# Mutating a minibinder against ribosomal silencing factor RsfS

The target was RsfS from a candidate-phylum bacterium.

Target sequence: MTTTRKTPPEGEELARLIALCLDEGKAEEVVALDLRGIAAMSDYFVIASGVTENHVRALCERIERDLAPRGAKPLHREGLETWNWVLLDYFDVVVHIFRRPVRRYYDLERLWGDAPALELGL

Starting binder sequence: SKEEMLRRMEEELAEKIERSLRRLLEALEEGGEEEEIEEAEEEFDMRMFAGRGFEYLIEKVRQ

Computed backbone of the complex, before any changes:
């Protein structure tokens, strides 16, 4: 079976692309969670940490810059006033970019602890 | 299930808010050292500055 048409990335492909963007931007502790058997809100979370508020903003801008030419735009954004927890909802994938203390406080990975993590090979 | 996840998320949010507030109040009441009070205030402030990400996730699960 051959797929020959250009389409925006989605699902696991999108999650892996976002994780790669974050890693290229030097984000720390990049994790992708497979939610498909657990939550109905999205298929994947991609979670990463930035060192500073400016780093979090740079990571957010990098993702949007890299994905827009591929036809992927977020449906919704949160956290752009403070850059302490940026949420980008790409429908199939919800991206979370935290400063580390905020990540530790909310601990989404524990809340969705039943979700398997993707092997990212980063 | 959706209902189970939603309840868990709402409970987690309520517990985090209650815990951080209790920690701050206890630091103030016990006459805690300035460092302990500042640490508790910083934790509470992180909740306030994190934005509405958690509330958005709750709304998304609810739909």
């Amino acid at each position: 079976m051959t797929t020959t048409r250009k389409t925006p990335p989605e699902g696991e492909e999108l999650a892996r692309l976002i994780a790669l963007c974050l890693d290229e931007g030097k984000a720390e502790e990049v994790v992708a969670l497979d939610l498909r058997g657990i939550a109905a809100m999205s298929d994947y979370f991609v979670i990463a940490s930035g060192v500073t508020e400016n780093h979090v903003r740079a990571l957010c801008e990098r993702i949007e810059r890299d994905l827009a030419p591929r036809g992927a735009k977020p449906l919704h954004r949160e956290g752009l006033e403070t850059w302490n927890w940026v949420l980008l909802d790409y429908f199939d994938v919800v991206v979370h970019i935290f400063r580390r203390p905020v990540r530790r406080y909310y601990d989404l990975e524990r809340l969705w602890g039943d979700a398997p993590a993707l092997e990212l090979g980063l | 299930s959706k209902e189970e996840m939603l309840r868990r998320m709402e409970e987690e949010l309520a517990e985090k808010i209650e815990r951080s507030l209790r920690r701050l109040l206890e630091a103030l009441e016990e006459g805690g050292e300035e460092e302990e009070i500042e640490e508790a205030e910083e934790e509470f402030d992180m909740r306030m500055f994190a934005g509405r990400g958690f509330e958005y996730l709750i709304e998304k699960v609810r739909q």

All structures here were computer models, and all binding effects were predicted from them rather than measured.

## 1. E59R

E59R left predicted affinity about level with the starting design. On the binder's second helix, E59 had no steady partner, and arginine only grazed the target's E78. The charge reversal probably sat too far toward the edge to matter, and the starting design remained the current lead.

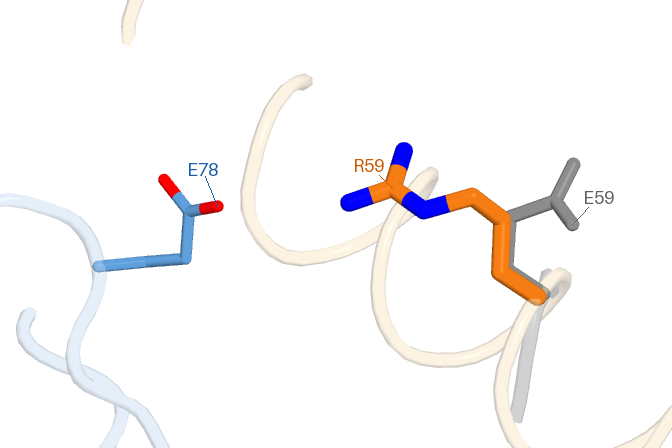
E59R near the target's E78, with the old side chain in gray, the new one in orange and target residues in blue. Here and below, any dashes link polar atoms that lie close in one sampled model; the text follows the consensus of the predictions, so the two can differ.

## 2. F49D

According to the model, F49D probably enhanced recognition of the target. The second-helix phenylalanine had rested against the target's loop residue T82 and hydrogen-bonded to it through the backbone. Aspartate kept the packing and made that bond with its side chain, plausibly a better match for a threonine hydroxyl. The binder's S20 and R47 also gained hydrogen bonds to the target's Y105 and Y106, respectively. This mutant became the current lead.

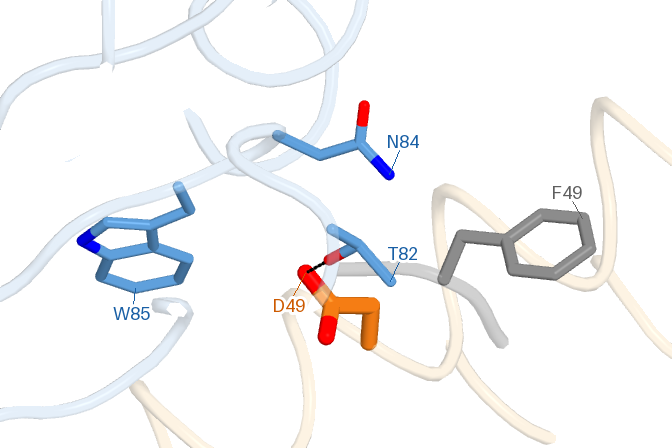
F49D beside the target's T82, N84 and W85.

## 3. R47S

Predicted affinity came out lower after R47S. Arginine had reached from the second helix to lie against the target's Y105. Serine kept the backbone hydrogen bond to Y106 but seemed too short to cover Y105. Nearby binder residues picked up contacts with that ring, but K16 and S20 lost hydrogen bonds to it.

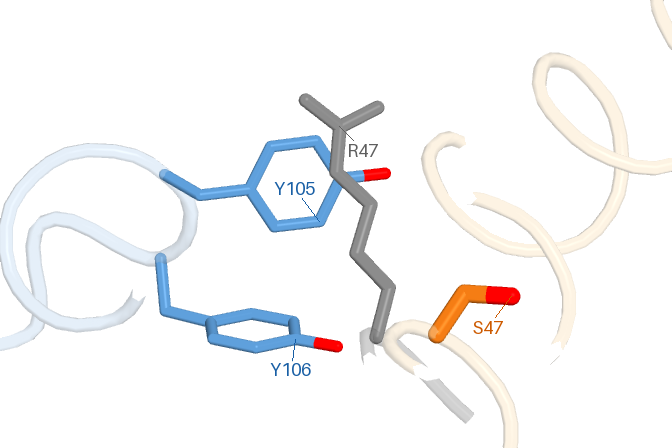
R47S with the target's Y105 and Y106.

## 4. L57F

The model classed L57F as strongly affinity-reducing. Leucine had nestled among the target's strand residues F45, W85, L87 and H96, and the mutant could not be placed reliably on the target. A rigid aromatic ring was probably too bulky for this largely hydrophobic pocket.

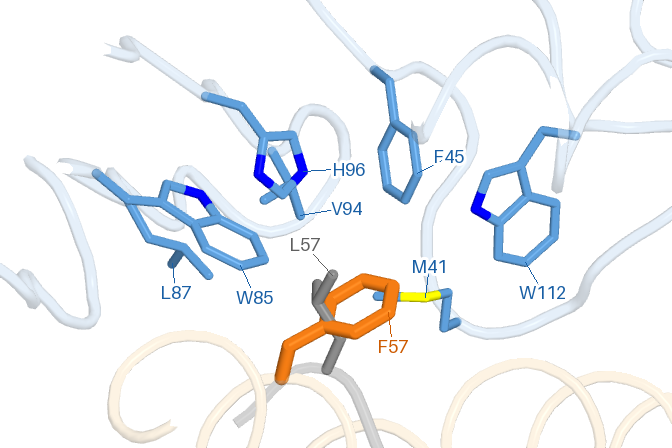
L57F among target residues including F45, W85, L87 and H96.

## 5. E12R

The E12R mutant was expected to bind far less tightly than the current lead. On the binder's first helix, E12 had formed a salt bridge with the target's R110. With arginine there, no dependable complex emerged, likely because an attractive pair had become two positive charges.

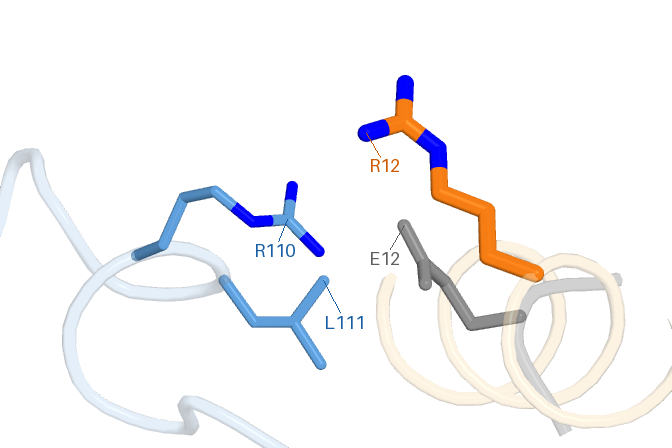
E12R laid onto the earlier design's pose, next to the target's R110 and L111.

## 6. A50I

With A50I included, the binder fell far short of the current lead in the predictions. Isoleucine touched the same target residues as alanine, W85 and Y106, but the binder's K16 and S20 lost hydrogen bonds to Y105. The branched side chain may have wedged the second helix away from the surface, disturbing the first helix too.

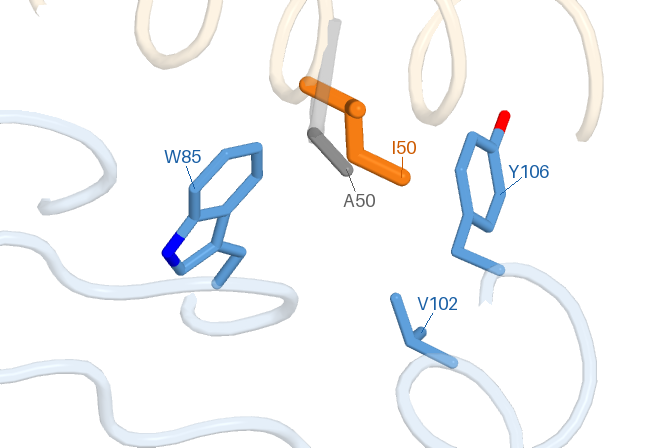
A50I against the target's W85, V102 and Y106.

## 7. K60E

K60E brought a large loss of predicted affinity. Near the end of the second helix, lysine had formed a salt bridge with the target's D89, hydrogen-bonded to the M41 backbone and leaned on V94. The mutant had no convincing binding mode. Glutamate would presumably repel D89, and it could not donate the hydrogen bond.

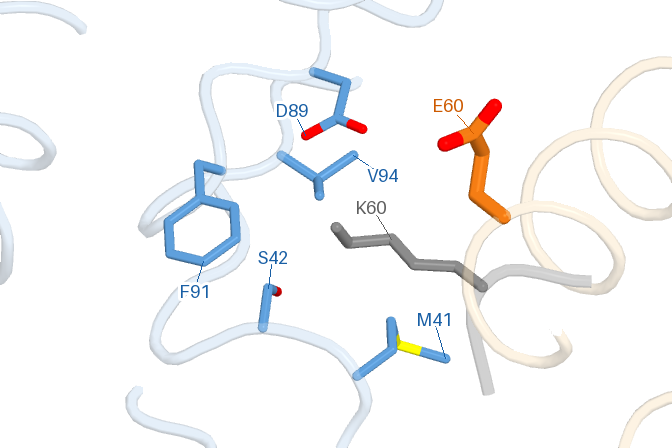
K60E near the target's M41, D89, F91 and V94.

## 8. R47Y

In the model, R47Y probably left recognition intact. Like arginine, tyrosine lay against the target's Y105 and kept the backbone bond to Y106, and it also reached V102. This suggested that covering Y105 mattered more than carrying a positive charge. The F49D design stayed the current lead.

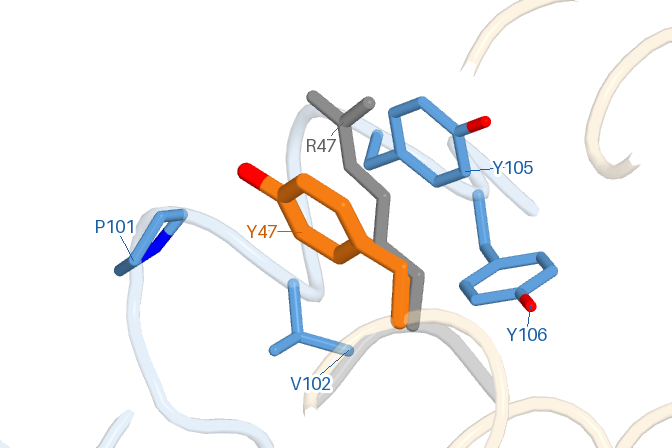
R47Y beside the target's V102, Y105 and Y106.

## 9. V61L

Computed affinity turned out higher following V61L. Close to the binder's C-terminus, valine had touched only the target's M41, whereas leucine reached A40 as well. The longer side chain likely covered this nonpolar loop more fully, though a new salt bridge between the binder's R52 and the target's E81 may have contributed. F49D/V61L became the current lead.

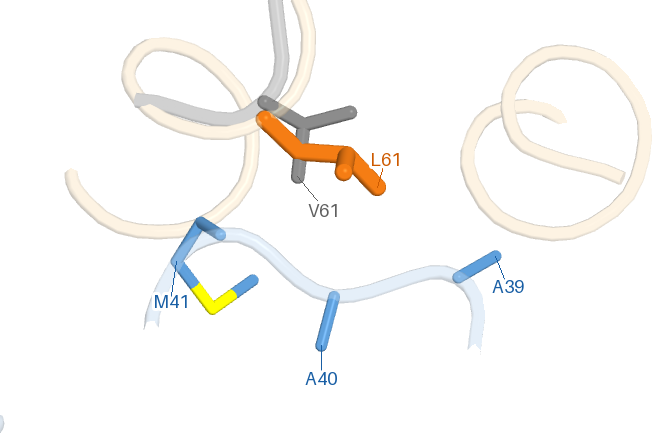
V61L at the target's A39, A40 and M41.

## 10. K16A

K16A was classified as affinity-reducing in the predictions. The first-helix lysine had packed against the target's Y105 and Y106 and hydrogen-bonded with Y105, while sitting close to the positive R110. Alanine removed that like-charge pairing but kept only the Y106 contact, apparently a poor trade.

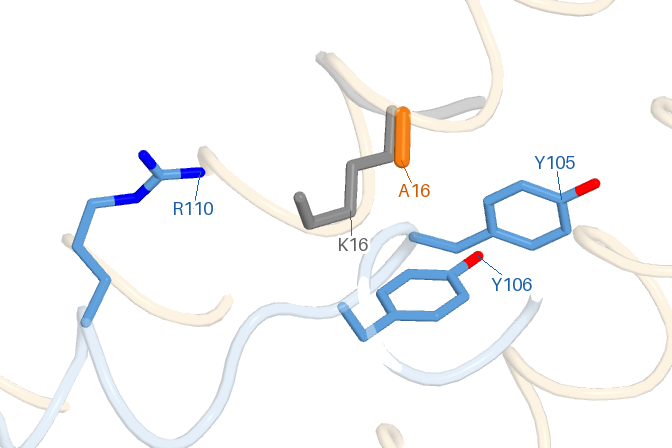
K16A with the target's Y105, Y106 and R110.

## 11. K16M

The K16M mutant was predicted to bind less tightly than the current lead. Methionine is nearly as long as lysine, yet like alanine it touched only the target's Y106. Length alone seemed insufficient: neither replacement had an amino group to donate a hydrogen bond to the Y105 backbone.

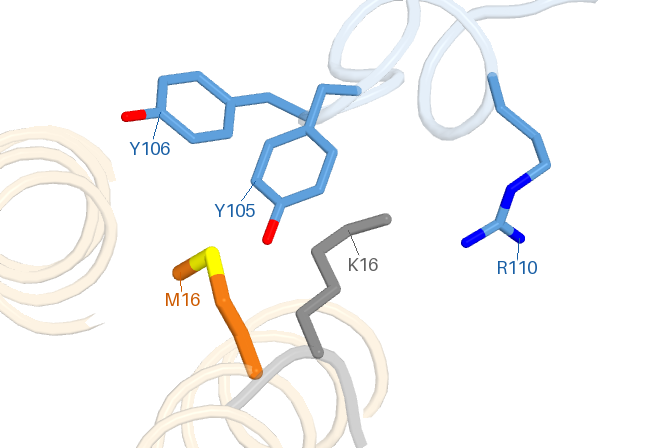
K16M with the target's Y105, Y106 and R110.

## 12. L57Y

Carrying L57Y, the modelled binder badly underperformed the current lead. Leucine had been enclosed by the target's M41, F45, W85, L87, H96 and L108, and tyrosine yielded no trustworthy placement. Together with L57F, this pointed to a pocket with too little room for an aromatic ring.

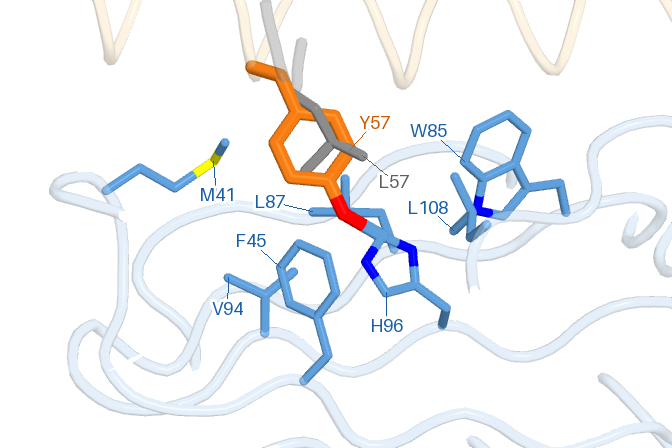
L57Y among target residues including M41, F45, W85, L87, H96 and L108.

## 13. R47K

R47K gave roughly equal predicted affinity. Lysine preserved both the packing against the target's Y105 and the backbone bond to Y106, its hydrocarbon stem presumably standing in for arginine's. The binder's R52 lost its salt bridge to the target's E81 at no evident cost. The current lead kept R47.

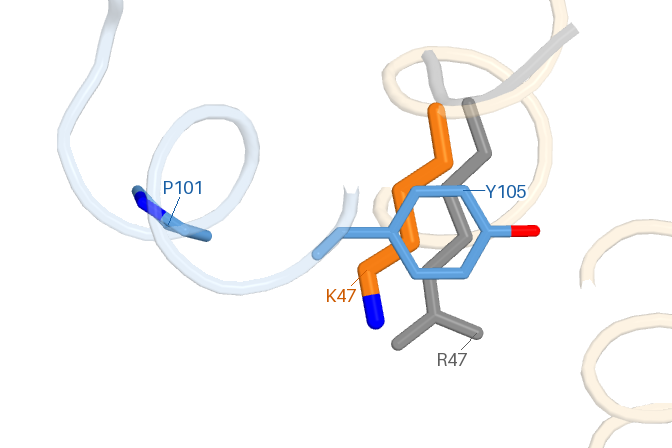
R47K near the target's P101 and Y105.

## 14. Y56Q

By the model's estimate, Y56Q severely impaired recognition. The second-helix tyrosine had lain across the target's H76 and L87 and hydrogen-bonded to D89. The mutant found no well-defined position on the target. Glutamine can form hydrogen bonds too, but probably lacked the reach and flat surface to do both jobs.

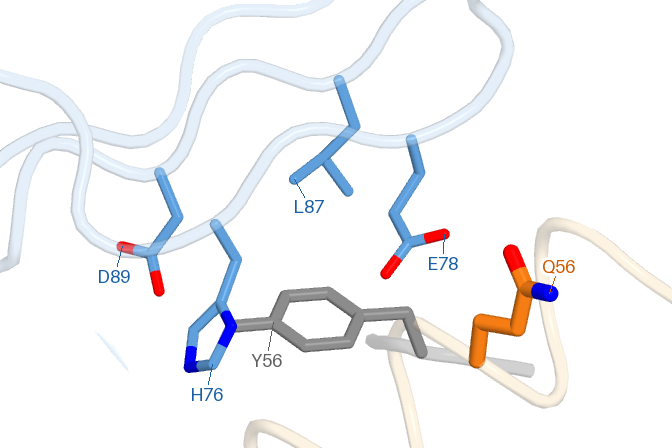
Y56Q over the target's H76, E78, L87 and D89.

## 15. R8M

Modelled affinity was essentially unchanged after R8M. On the first helix, arginine had touched the target's L111 while sitting near the like-charged R110. Methionine removed that charge but hardly reached L111, so the two effects may have cancelled, or both been minor. The mutation was not kept.

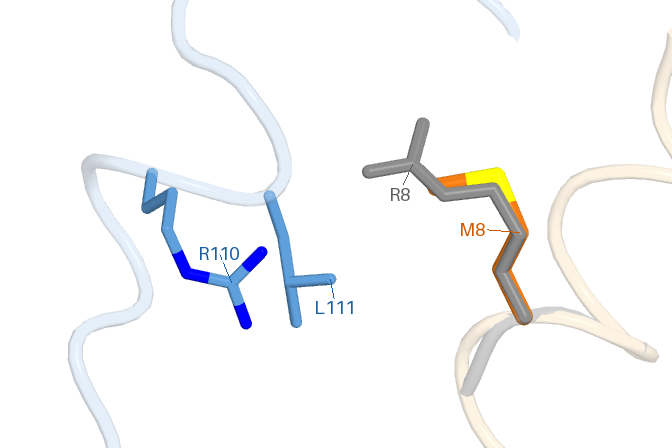
R8M beside the target's R110 and L111.

## 16. G53S

The predictions classed G53S as affinity-enhancing. This second-helix glycine had made only faint contact with the target's W85 and L87. Serine packed against both and hydrogen-bonded to the W85 backbone, so it appeared to fill a small gap while satisfying a polar group. The binder's K60 also gained a hydrogen bond to the backbone of the target's F91. F49D/G53S/V61L became the current lead.

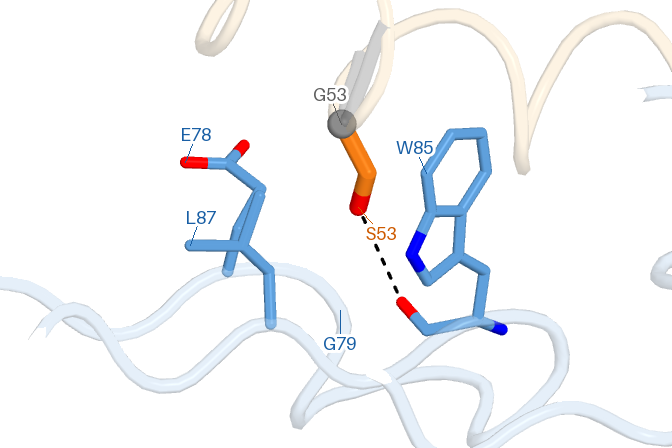
G53S with the target's E78, G79, W85 and L87.

## 17. R47I

The R47I mutant was expected to bind about as well as the current lead. Isoleucine packed against the target's Y105 and Y106 and retained the backbone bond to Y106. Like tyrosine and lysine, it seemed large enough to cover Y105, but it offered no clear advantage and was not kept.

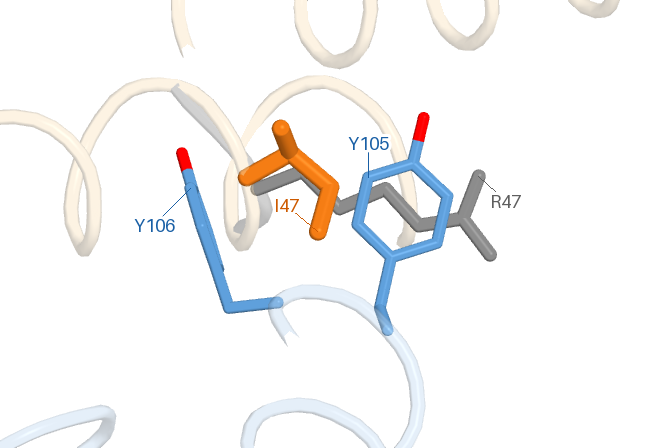
R47I against the target's Y105 and Y106.

## The final design and what RsfS wants

The best design overall was F49D/G53S/V61L. It had a confidently modelled interface and was predicted to bind far better than the starting design.

Final binder sequence: SKEEMLRRMEEELAEKIERSLRRLLEALEEGGEEEEIEEAEEEFDMRMDAGRSFEYLIEKLRQ

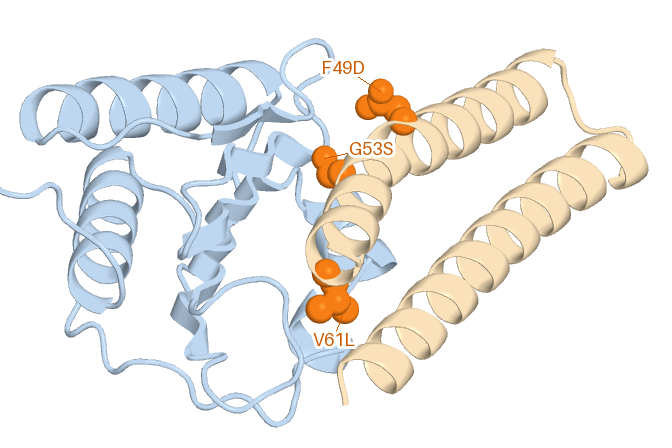
The final complex, with the target in pale blue, the binder in pale orange and the side chains that differ from the start as orange spheres.

The predictions favored a second helix closely fitted to the target's hydrophobic surface around W85, L87 and Y106. That meant alanine at binder position 50, leucine at 57 and a tyrosine at 56 that could also bond to the target's D89. The binder's F54 packed into the same surface but was never varied.

Around this core, the model preferred aspartate at 49 for the target's T82, serine at 53 for the W85 backbone and leucine at 61 for A40 and M41. It also favored keeping the binder's E12 opposite R110, K60 opposite D89 and K16 bonded to the Y105 backbone. Binder position 47 appeared to need only enough bulk to cover the target's Y105, while 8 and 59 tolerated the substitutions tried.

The changes to avoid in the binder, according to the predictions, were charge reversals at 12 and 60, aromatic rings at 57, branched bulk at 50, loss of the tyrosine at 56, nonpolar replacements at 16 and a side chain as small as serine at 47.